Scientist: The target is a HEAT repeat protein from Zetaproteobacteria.
Target sequence: MVEEFANDEERTLFLLETLLNKNESLQLRDSAATYLGHHDSDKALKSLIECACNDHEDARLLTACGDAIAEIWDRNKNFDIDVVLAQVAIPAQLEIRGWINSK
Starting antibody, HC then LC, numbered sequentially along each chain: VH: EVQLVESGGGLVQPGGSLRLSCAASGFTLPYYSIHWVRQAPGKGLEWVAVILPGLDLTAYADSVKGRFTISADTSKNTAYLQMNSLRAEDTAVYYCARSSPDPSQREVYWGQGTLVTVSS VL: DIQMTQSPSSLSASVGDRVTITCRASQDIYSSLAWYQQKPGKAPKLLIYSADDLESGVPSRFSGSGSGTDFTLTISSLQPEDFATYYCQQTYDASWTFGQGTKVEIK

A model of the two together, with the target as the first chain:
């Protein structure tokens, strides 16, 4: 039974734990990445990058992490996305570059 | 006003070590990236390393991997380049530079440089 | 690794001349290209970013053009203070690479 969260920080902690738990279903981890992309938390961004840097993760999940990272960046433009691009696995990299190049 | 001031350059023997500092003002780490770029006497510009301090992300040129380490202390608003196993070809003016967080607006701010001479 | 090839490596010109310097990237870098001016003993000075955007305080005689792989810096009427070395830089990857430089000398 999952209780309702008392605040956004507790929700964010649950989502990042779900994202980084390799024993969770791919569907739940993908959803966690999507929801983390809606938050401007440093912890959300760092967890997305951690997942996105792991070449062994499923390509669908890596794409979802890339999309979420790009969404956070596009809202705020407050970190150097190029350094992130240098680190992440290819499916995430392609997604992020798609966001940047769509202009 | 954005300013970057390098320090720590000097004369060092081959095989020696030196630590460069890049003191930043007019902005705060950690979400701006700091690059080190060097220029050997009479030569062009060569990228060395980058750090994005808030996300603990680094990258290095192949010519310095394993010998140089870039780091930052956000409490001092300062980036560092630890240079080990120095060689004559590392002789250069070392610049630090800050890039924009927005890749569509590629403004870059440079320090004035610090000279490193590797000679017997 | 994105290679930047700059041409010419040097040129001689007179005050008032139109000067053109070209830069070619080894792959598509879209508009992620900067131009710098450097004088002896000084840090590089940013002139142009994003291929054609003039940096604040840079004279309007400087202009940039191009996208993709082929880029050009133009000085419409060379002034005495423009004798310097010019570099292009790709900013597409965080692993920056620079052209080898173009030295513009007085004739």
């Amino acid at each position: 039974m999952v209780e309702e969260f008392a605040n956004d920080e507790e929700r964010t902690l649950f989502l990042l734990e779900t994202l980084l738990n390799k024993n969770e279903s791919l569907q739940l981890r993908d959803s966690a990445a999507t929801y983390l992309g809606h938050h401007d938390s440093d912890k959300a961004l760092k967890s997305l990058i951690e997942c996105a840097c792991n070449d062994h993760e499923d390509a669908r999940l890596l794409t979802a992490c890339g999309d979420a990272i790009a969404e956070i960046w596009d809202r705020n433009k407050n970190f150097d996305i190029d350094v992130v691009l240098a680190q992440v696995a290819i499916p995430a990299q392609l997604e992020i570059r798609g966001w940047i190049n769509s202009k | 006003e954005v300013q970057l001031v390098e320090s720590g350059g000097g004369l060092v023997q081959p095989g020696g070590s030196l630590r460069l500092s890049c003191a930043a003002s007019g902005f705060t780490l950690p979400y701006y990236s700091i690059h080190w770029v060097r220029q050997a006497p009479g030569k062009g510009l060569e990228w060395v390393a980058v750090i994005l301090p808030g996300l603990d992300l680094t990258a290095y040129a192949d010519s310095v991997k394993g010998r140089f380490t870039i780091s930052a202390d956000t409490s001092k608003n300062t980036a560092y380049l630890q240079m080990n196993s120095l060689r004559a070809e590392d002789t250069a003016v070392y610049y630090c530079a800050r890039s924009s967080p927005d890749p569509s607006q590629r403004e870059v701010y440079w320090g004035q440089g610090t000279l490193v001479t590797v000679s017997s | 690794d994105i290679q930047m090839t700059q041409s010419p490596s040097s040129l001689s010109a007179s005050v008032g001349d139109r000067v053109t310097i070209t830069c070619r990237a080894s792959q598509d870098i879209y508009s992620s290209l900067a131009w710098y001016q450097q004088k002896p003993g000084k840090a590089p000075k940013l002139l142009i970013y994003s291929a054609d955007d003039l940096e604040s305080g840079v004279p309007s005689r400087f202009s940039g053009s191009g996208s993709g792989t082929d880029f050009t810096l133009t000085i419409s009427s060379l002034q005495p203070e423009d004798f310097a070395t010019y570099y292009c830089q790709q900013t597409y990857d965080a692993s920056w690479t620079f052209g080898q430089g173009t030295k513009v000398e007085i004739k």

Colleague: Everything said here about structure and binding comes from a structure prediction model; no experiment has tested any of it.

Scientist: The first step is LC Y92P. Y92 sits in CDR-L3, with its side chain against target R97 and its backbone hydrogen-bonded to the same residue. Does Y92P compromise recognition of the target?

Colleague: Yes, recognition is predicted to be compromised, so the starting design remains the current lead. P92 keeps the backbone hydrogen bond but loses the side-chain contact, and neighboring LC D93 loses its salt bridge with R97. Proline is smaller and not aromatic, so it probably offers R97 much less surface.

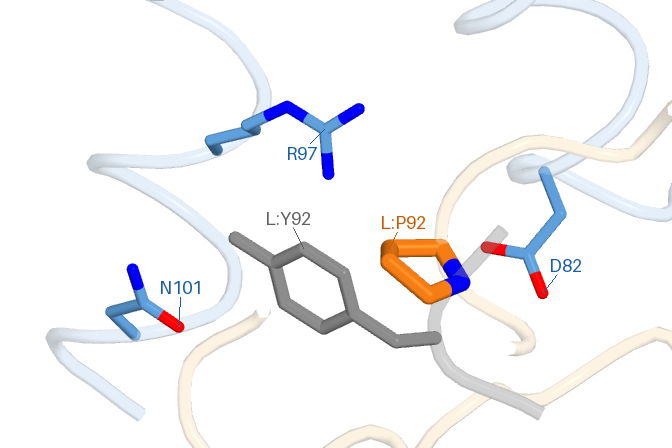
Close-up of LC Y92P with target residues D82, R97 and N101; the old side chain is gray, the new one orange and the target blue. Here and below, any dashes link polar atoms that lie close in one sampled model; a bond that most other predictions lack is treated as absent in the text.

Scientist: Next is LC Y30I, in CDR-L1, where Y30 lies against target N101. Is the Y30I variant predicted to bind the target more strongly?

Colleague: No, it appears comparable, and the current lead stays. I30 has only a marginal contact with N101, and the backbone hydrogen bond from LC Y92 to R97 disappears from the model too. Since neither loss shows in the outcome, this edge of the interface probably contributes little.

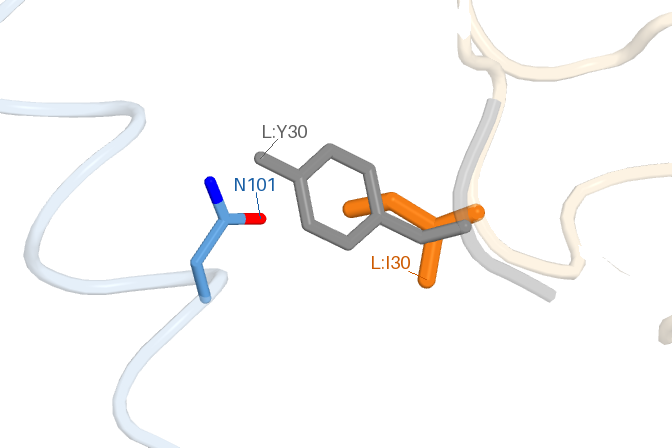
Close-up of LC Y30I beside target N101.

Scientist: Now HC Y31R, in CDR-H1. Y31 has only slight contact with target D42, N78, F79 and D80. What does Y31R do to the binder's affinity for the target?

Colleague: The predictions say it lowers it, so the change is dropped. R31 actually rests more firmly on N78, though HC L55 loses its contact with I49. The gain at N78 doesn't explain the result; one possibility is that a flexible, charged chain suits this spot less well than an aromatic ring.

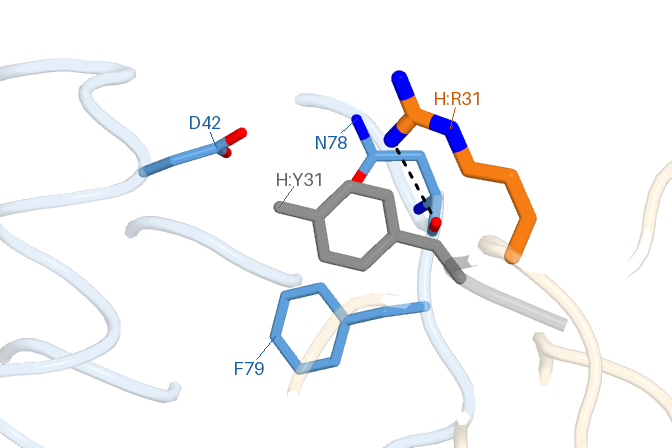
Close-up of HC Y31R with target residues D42, N78 and F79.

Scientist: The next step is HC S104R, in CDR-H3. S104 makes no steady contact with the target. How does S104R change affinity for the target?

Colleague: It probably raises it, and S104R becomes the current lead. R104 forms a salt bridge with target D74 and lies against W73, I100 and K103. Elsewhere, HC D102 now touches W73 and HC R106 gains a salt bridge with D80. A long, positive side chain probably pays off by reaching an acidic residue that serine cannot, even with K77 and K103, also positive, close by.

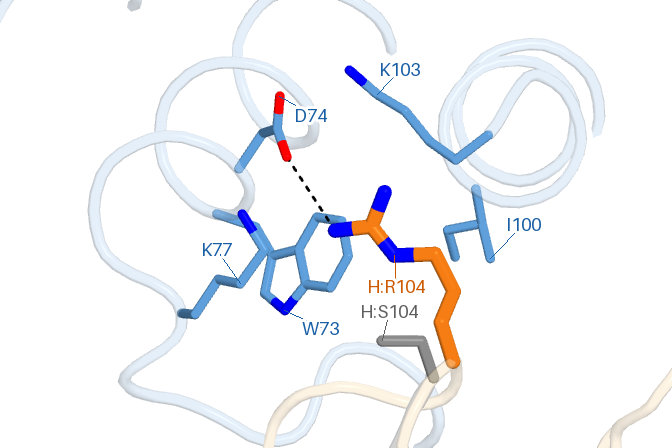
Close-up of HC S104R with target residues W73, D74, K77, I100 and K103.

Scientist: On that lead, take HC L55W, in CDR-H2. L55 nestles against target L45, K46 and I49. Is L55W harmful or helpful to the complex with the target?

Colleague: Harmful, and by a large margin in the predictions; the S104R design stays in front. W55 still touches L45 and K46 but loses I49. Tryptophan is greasy enough, so its extra bulk is the likelier problem.

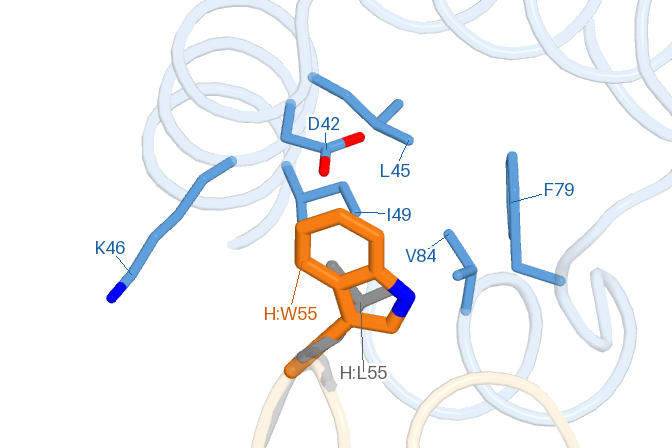
Close-up of HC L55W with target residues D42, L45, K46, I49, F79 and V84.

Scientist: Next is HC P101N, in CDR-H3. P101 touches target K77, N78 and F79, and its backbone hydrogen-bonds to W73. True or false: P101N would cost the binder some of its binding to the target.

Colleague: False; it is predicted to gain binding, and P101N joins S104R in the current lead. N101 keeps the backbone bond to W73, while its side chain hydrogen-bonds to the backbone of K77 and D80. It also lies against K77, F79 and D80. The likely benefit is a polar side chain that can hydrogen-bond where proline's cannot. HC Y31 gives up several contacts in exchange, including hydrogen bonds to D42 and D80.

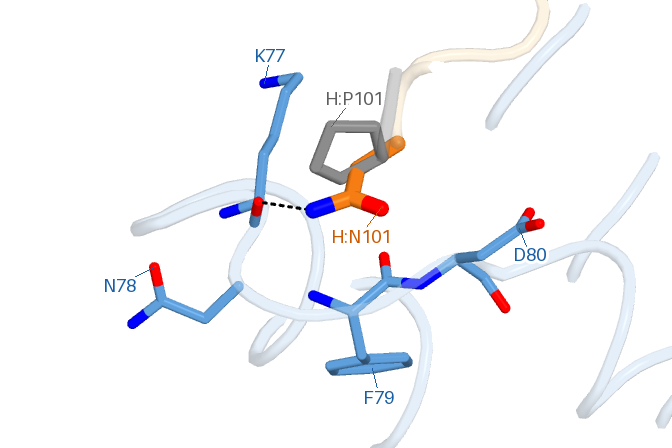
Close-up of HC P101N with target residues K77, N78, F79 and D80.

Scientist: Now HC L57N, in CDR-H2. L57 rests on target V83, V84 and Q87. Does L57N compromise recognition of the target?

Colleague: Yes, recognition is predicted to be badly compromised, so L57 stays. N57 gains a hydrogen bond to Q87 but no longer touches either valine. The new bond probably can't repay the lost greasy contact.

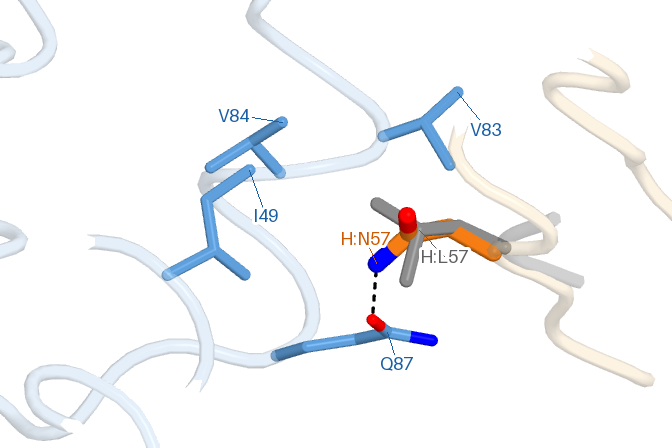
Close-up of HC L57N with target residues I49, V83, V84 and Q87.

Scientist: Back to CDR-L1 with LC Y30H. Y30 still lies against target N101. Is the Y30H variant predicted to bind the target more strongly?

Colleague: No, it appears comparable, and the lead is unchanged. H30 has little more than a glancing contact with N101. As with isoleucine, losing most of that contact makes no clear difference, which suggests the position is tolerant.

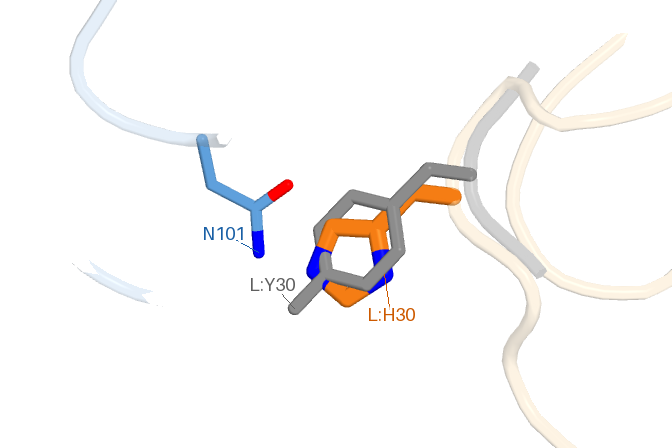
Close-up of LC Y30H beside target N101.

Scientist: The next step is HC L52F, in CDR-H2, where L52 touches target F79 and V83. What does L52F do to the binder's affinity for the target?

Colleague: It lowers it sharply, according to the predictions, and L52 is kept. Yet F52 keeps both contacts and adds D80, so the contact list doesn't account for the drop. Perhaps the larger ring is simply too big here; HC Y31 does lose its contact with N78.

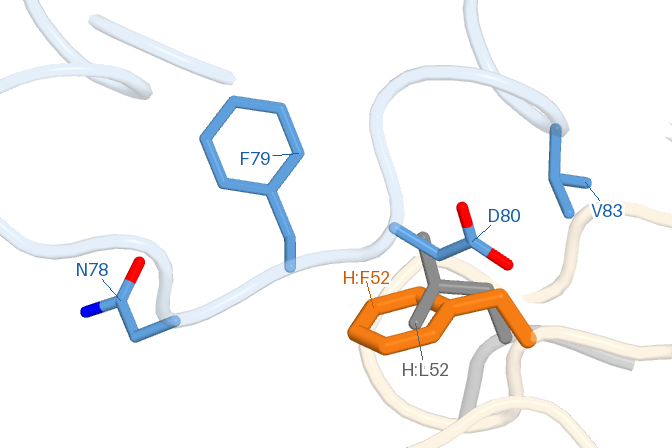
Close-up of HC L52F with target residues N78, F79, D80 and V83.

Scientist: Now HC Y31F, in CDR-H1. In the current lead, Y31 rests on target N78. How does Y31F change affinity for the target?

Colleague: It probably leaves it unchanged, so the lead stands. F31 makes the same contact with N78. The two side chains differ only by a hydroxyl, which therefore seems to add little here.

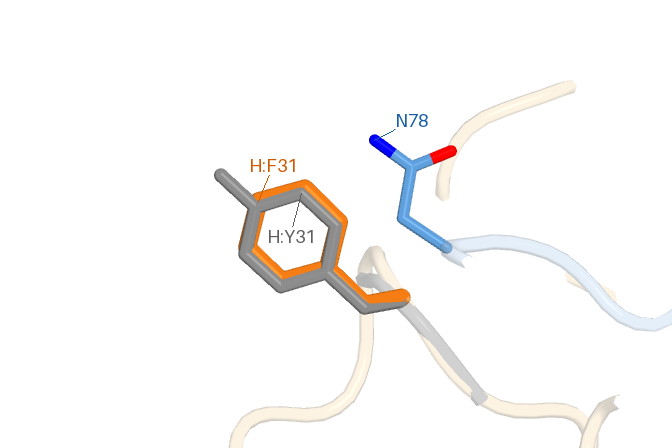
Close-up of HC Y31F beside target N78.

Scientist: Same position, HC Y31K, starting from the same contact with target N78. Is Y31K harmful or helpful to the complex with the target?

Colleague: Harmful, in the predictions, and it is not carried forward. K31 still touches N78, while HC N101 loses its contact with K77. Arginine fares worse here too, whereas phenylalanine holds level, so the position seems to favor an aromatic ring over a positive chain.

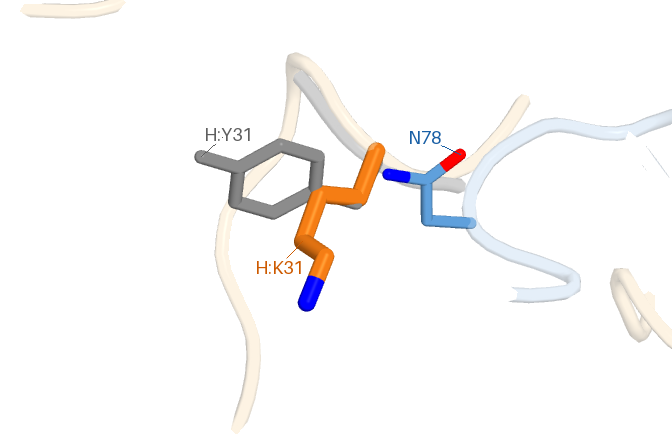
Close-up of HC Y31K beside target N78.

Scientist: Next is HC R106A, in CDR-H3. R106 forms salt bridges with target D80 and D82 and lies against D82. True or false: R106A would cost the binder some of its binding to the target.

Colleague: True, much of the binding is predicted to be lost, and R106 stays. A106 has no steady contact with the target, and HC R104 loses its salt bridge with D74 as well. Alanine has no charge to offer two acidic residues, which is probably the main cost.

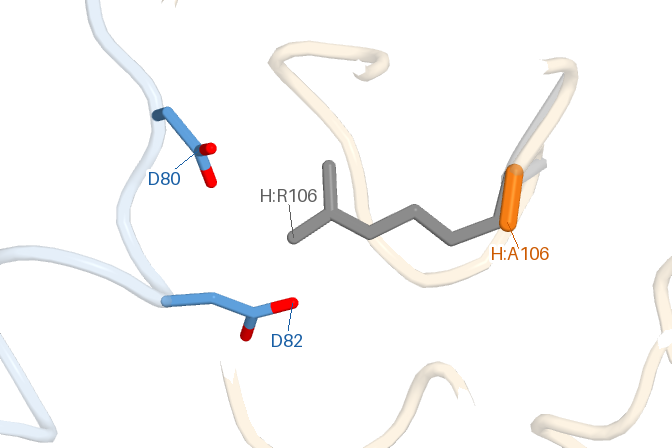
Close-up of HC R106A with target residues D80 and D82.

Scientist: Back to CDR-H2 with HC L57H. L57 rests on target V83, V84 and Q87. Does L57H compromise recognition of the target?

Colleague: Yes, the model expects recognition to be severely compromised, so leucine is retained. H57 keeps V83 and Q87 and adds a hydrogen bond to Q87, but loses V84. HC T58 also loses its backbone hydrogen bond to Q87, and HC R106 its salt bridge with D80. As with asparagine, a polar side chain seems a poor substitute for a greasy one here.

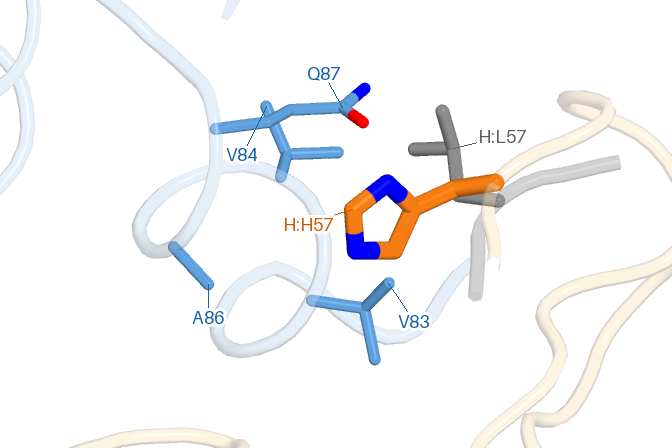
Close-up of HC L57H with target residues V83, V84, A86 and Q87.

Scientist: Now HC N101E, in CDR-H3. N101 touches target K77, F79 and D80, its side chain hydrogen-bonds to the backbone of K77 and D80, and its own backbone bonds to W73. Is the N101E variant predicted to bind the target more strongly?

Colleague: No, it appears to bind much more weakly, and N101 is kept. E101 retains only the contact with F79, and HC R104 loses its salt bridge with D74. Glutamate is larger and negatively charged, and a negative charge near D80 is probably unwelcome.

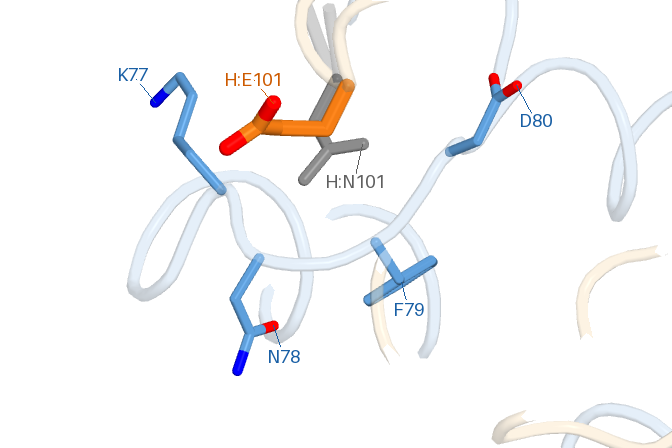
Close-up of HC N101E with target residues K77, N78, F79 and D80.

Scientist: Next is LC Y92Q, in CDR-L3. Y92 lies against target R97, with its backbone hydrogen-bonded there too. What does Y92Q do to the binder's affinity for the target?

Colleague: The predicted effect is a large drop, so Y92 remains. Q92 keeps the backbone bond but not the side-chain contact, the same pattern as with proline. An aromatic side chain probably covers R97 better. HC R106 also loses its salt bridge with D80, which may add to the damage.

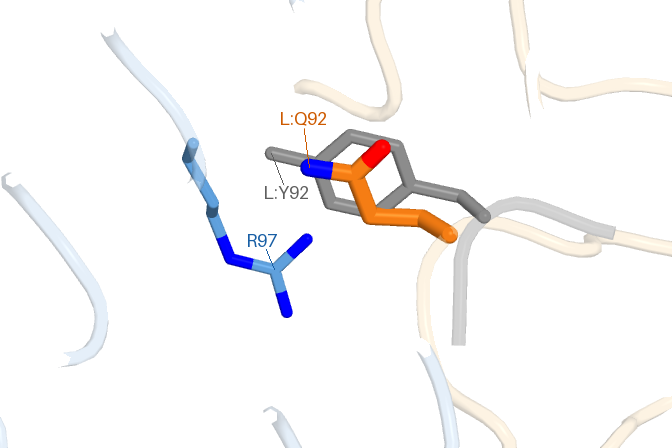
Close-up of LC Y92Q beside target R97.

Scientist: Then HC L55E, in CDR-H2, where L55 touches target L45, K46, I49 and F79. How does L55E change affinity for the target?

Colleague: It probably lowers it, and the lead keeps leucine. E55 still reaches L45 and I49 but loses K46 and F79. A charged side chain is probably a poor match for a largely greasy pocket, even with K46 nearby.

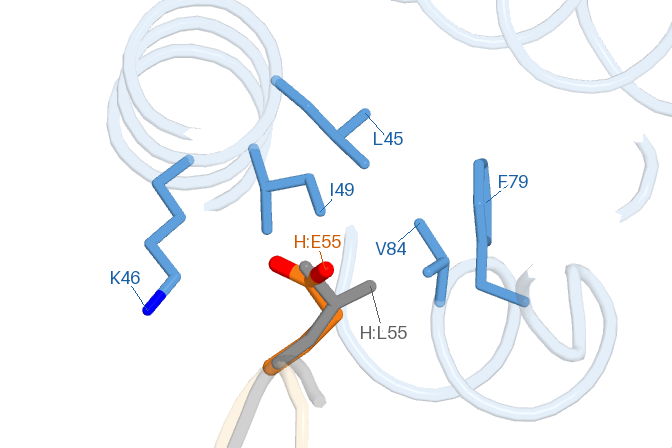
Close-up of HC L55E with target residues L45, K46, I49, F79 and V84.

Scientist: Now HC D102S, in CDR-H3. D102 touches target W73 and K77. Is D102S harmful or helpful to the complex with the target?

Colleague: Harmful, and strongly so in the predictions; D102 stays. S102 has no steady contact with the target. HC N101 loses its hydrogen bonds to W73 and K77, and new contacts from HC R104 don't make up for it. Serine is smaller and lacks the negative charge that probably suits K77.

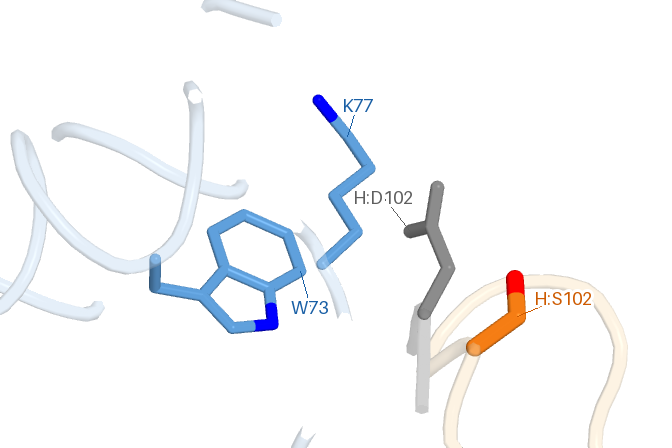
Close-up of HC D102S with target residues W73 and K77.

Scientist: So which design finishes as the overall best?

Colleague: The starting antibody with HC S104R + P101N. It is predicted to bind far better than the start, with moderate confidence in the modelled interface.
Final sequence, HC then LC: VH: EVQLVESGGGLVQPGGSLRLSCAASGFTLPYYSIHWVRQAPGKGLEWVAVILPGLDLTAYADSVKGRFTISADTSKNTAYLQMNSLRAEDTAVYYCARSSNDPRQREVYWGQGTLVTVSS VL: DIQMTQSPSSLSASVGDRVTITCRASQDIYSSLAWYQQKPGKAPKLLIYSADDLESGVPSRFSGSGSGTDFTLTISSLQPEDFATYYCQQTYDASWTFGQGTKVEIK

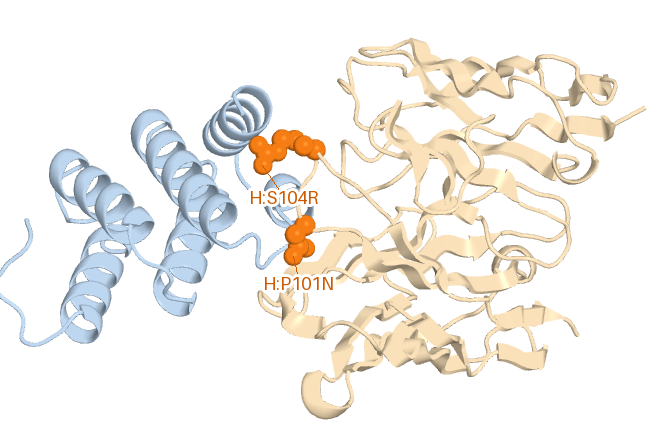
The whole final complex, target pale blue and binder pale orange, with the side chains that differ from the start as orange spheres.

Scientist: What does this target want from a binder?

Colleague: The predictions favor a greasy center flanked by well-placed charges. In CDR-H2, HC L52, L55 and L57 cover target residues such as I49, F79, V83 and V84. Leucine beats every replacement tried: avoid larger rings at 52 and 55, a negative charge at 55, and polar side chains at 57.

In CDR-H3, the target's acidic residues call for positive partners: HC R104 for D74, and R106 for D80 and D82. HC D102 is best left acidic beside K77. At HC 101, a small polar asparagine is favored over both proline and glutamate.

Around the edge, LC Y92 should stay aromatic against R97, since its backbone bond alone doesn't rescue proline or glutamine. HC Y31 can lose its hydroxyl but shouldn't become positively charged. LC Y30 looks free to vary. Some changes also disturb contacts elsewhere, so these reasons remain inferences.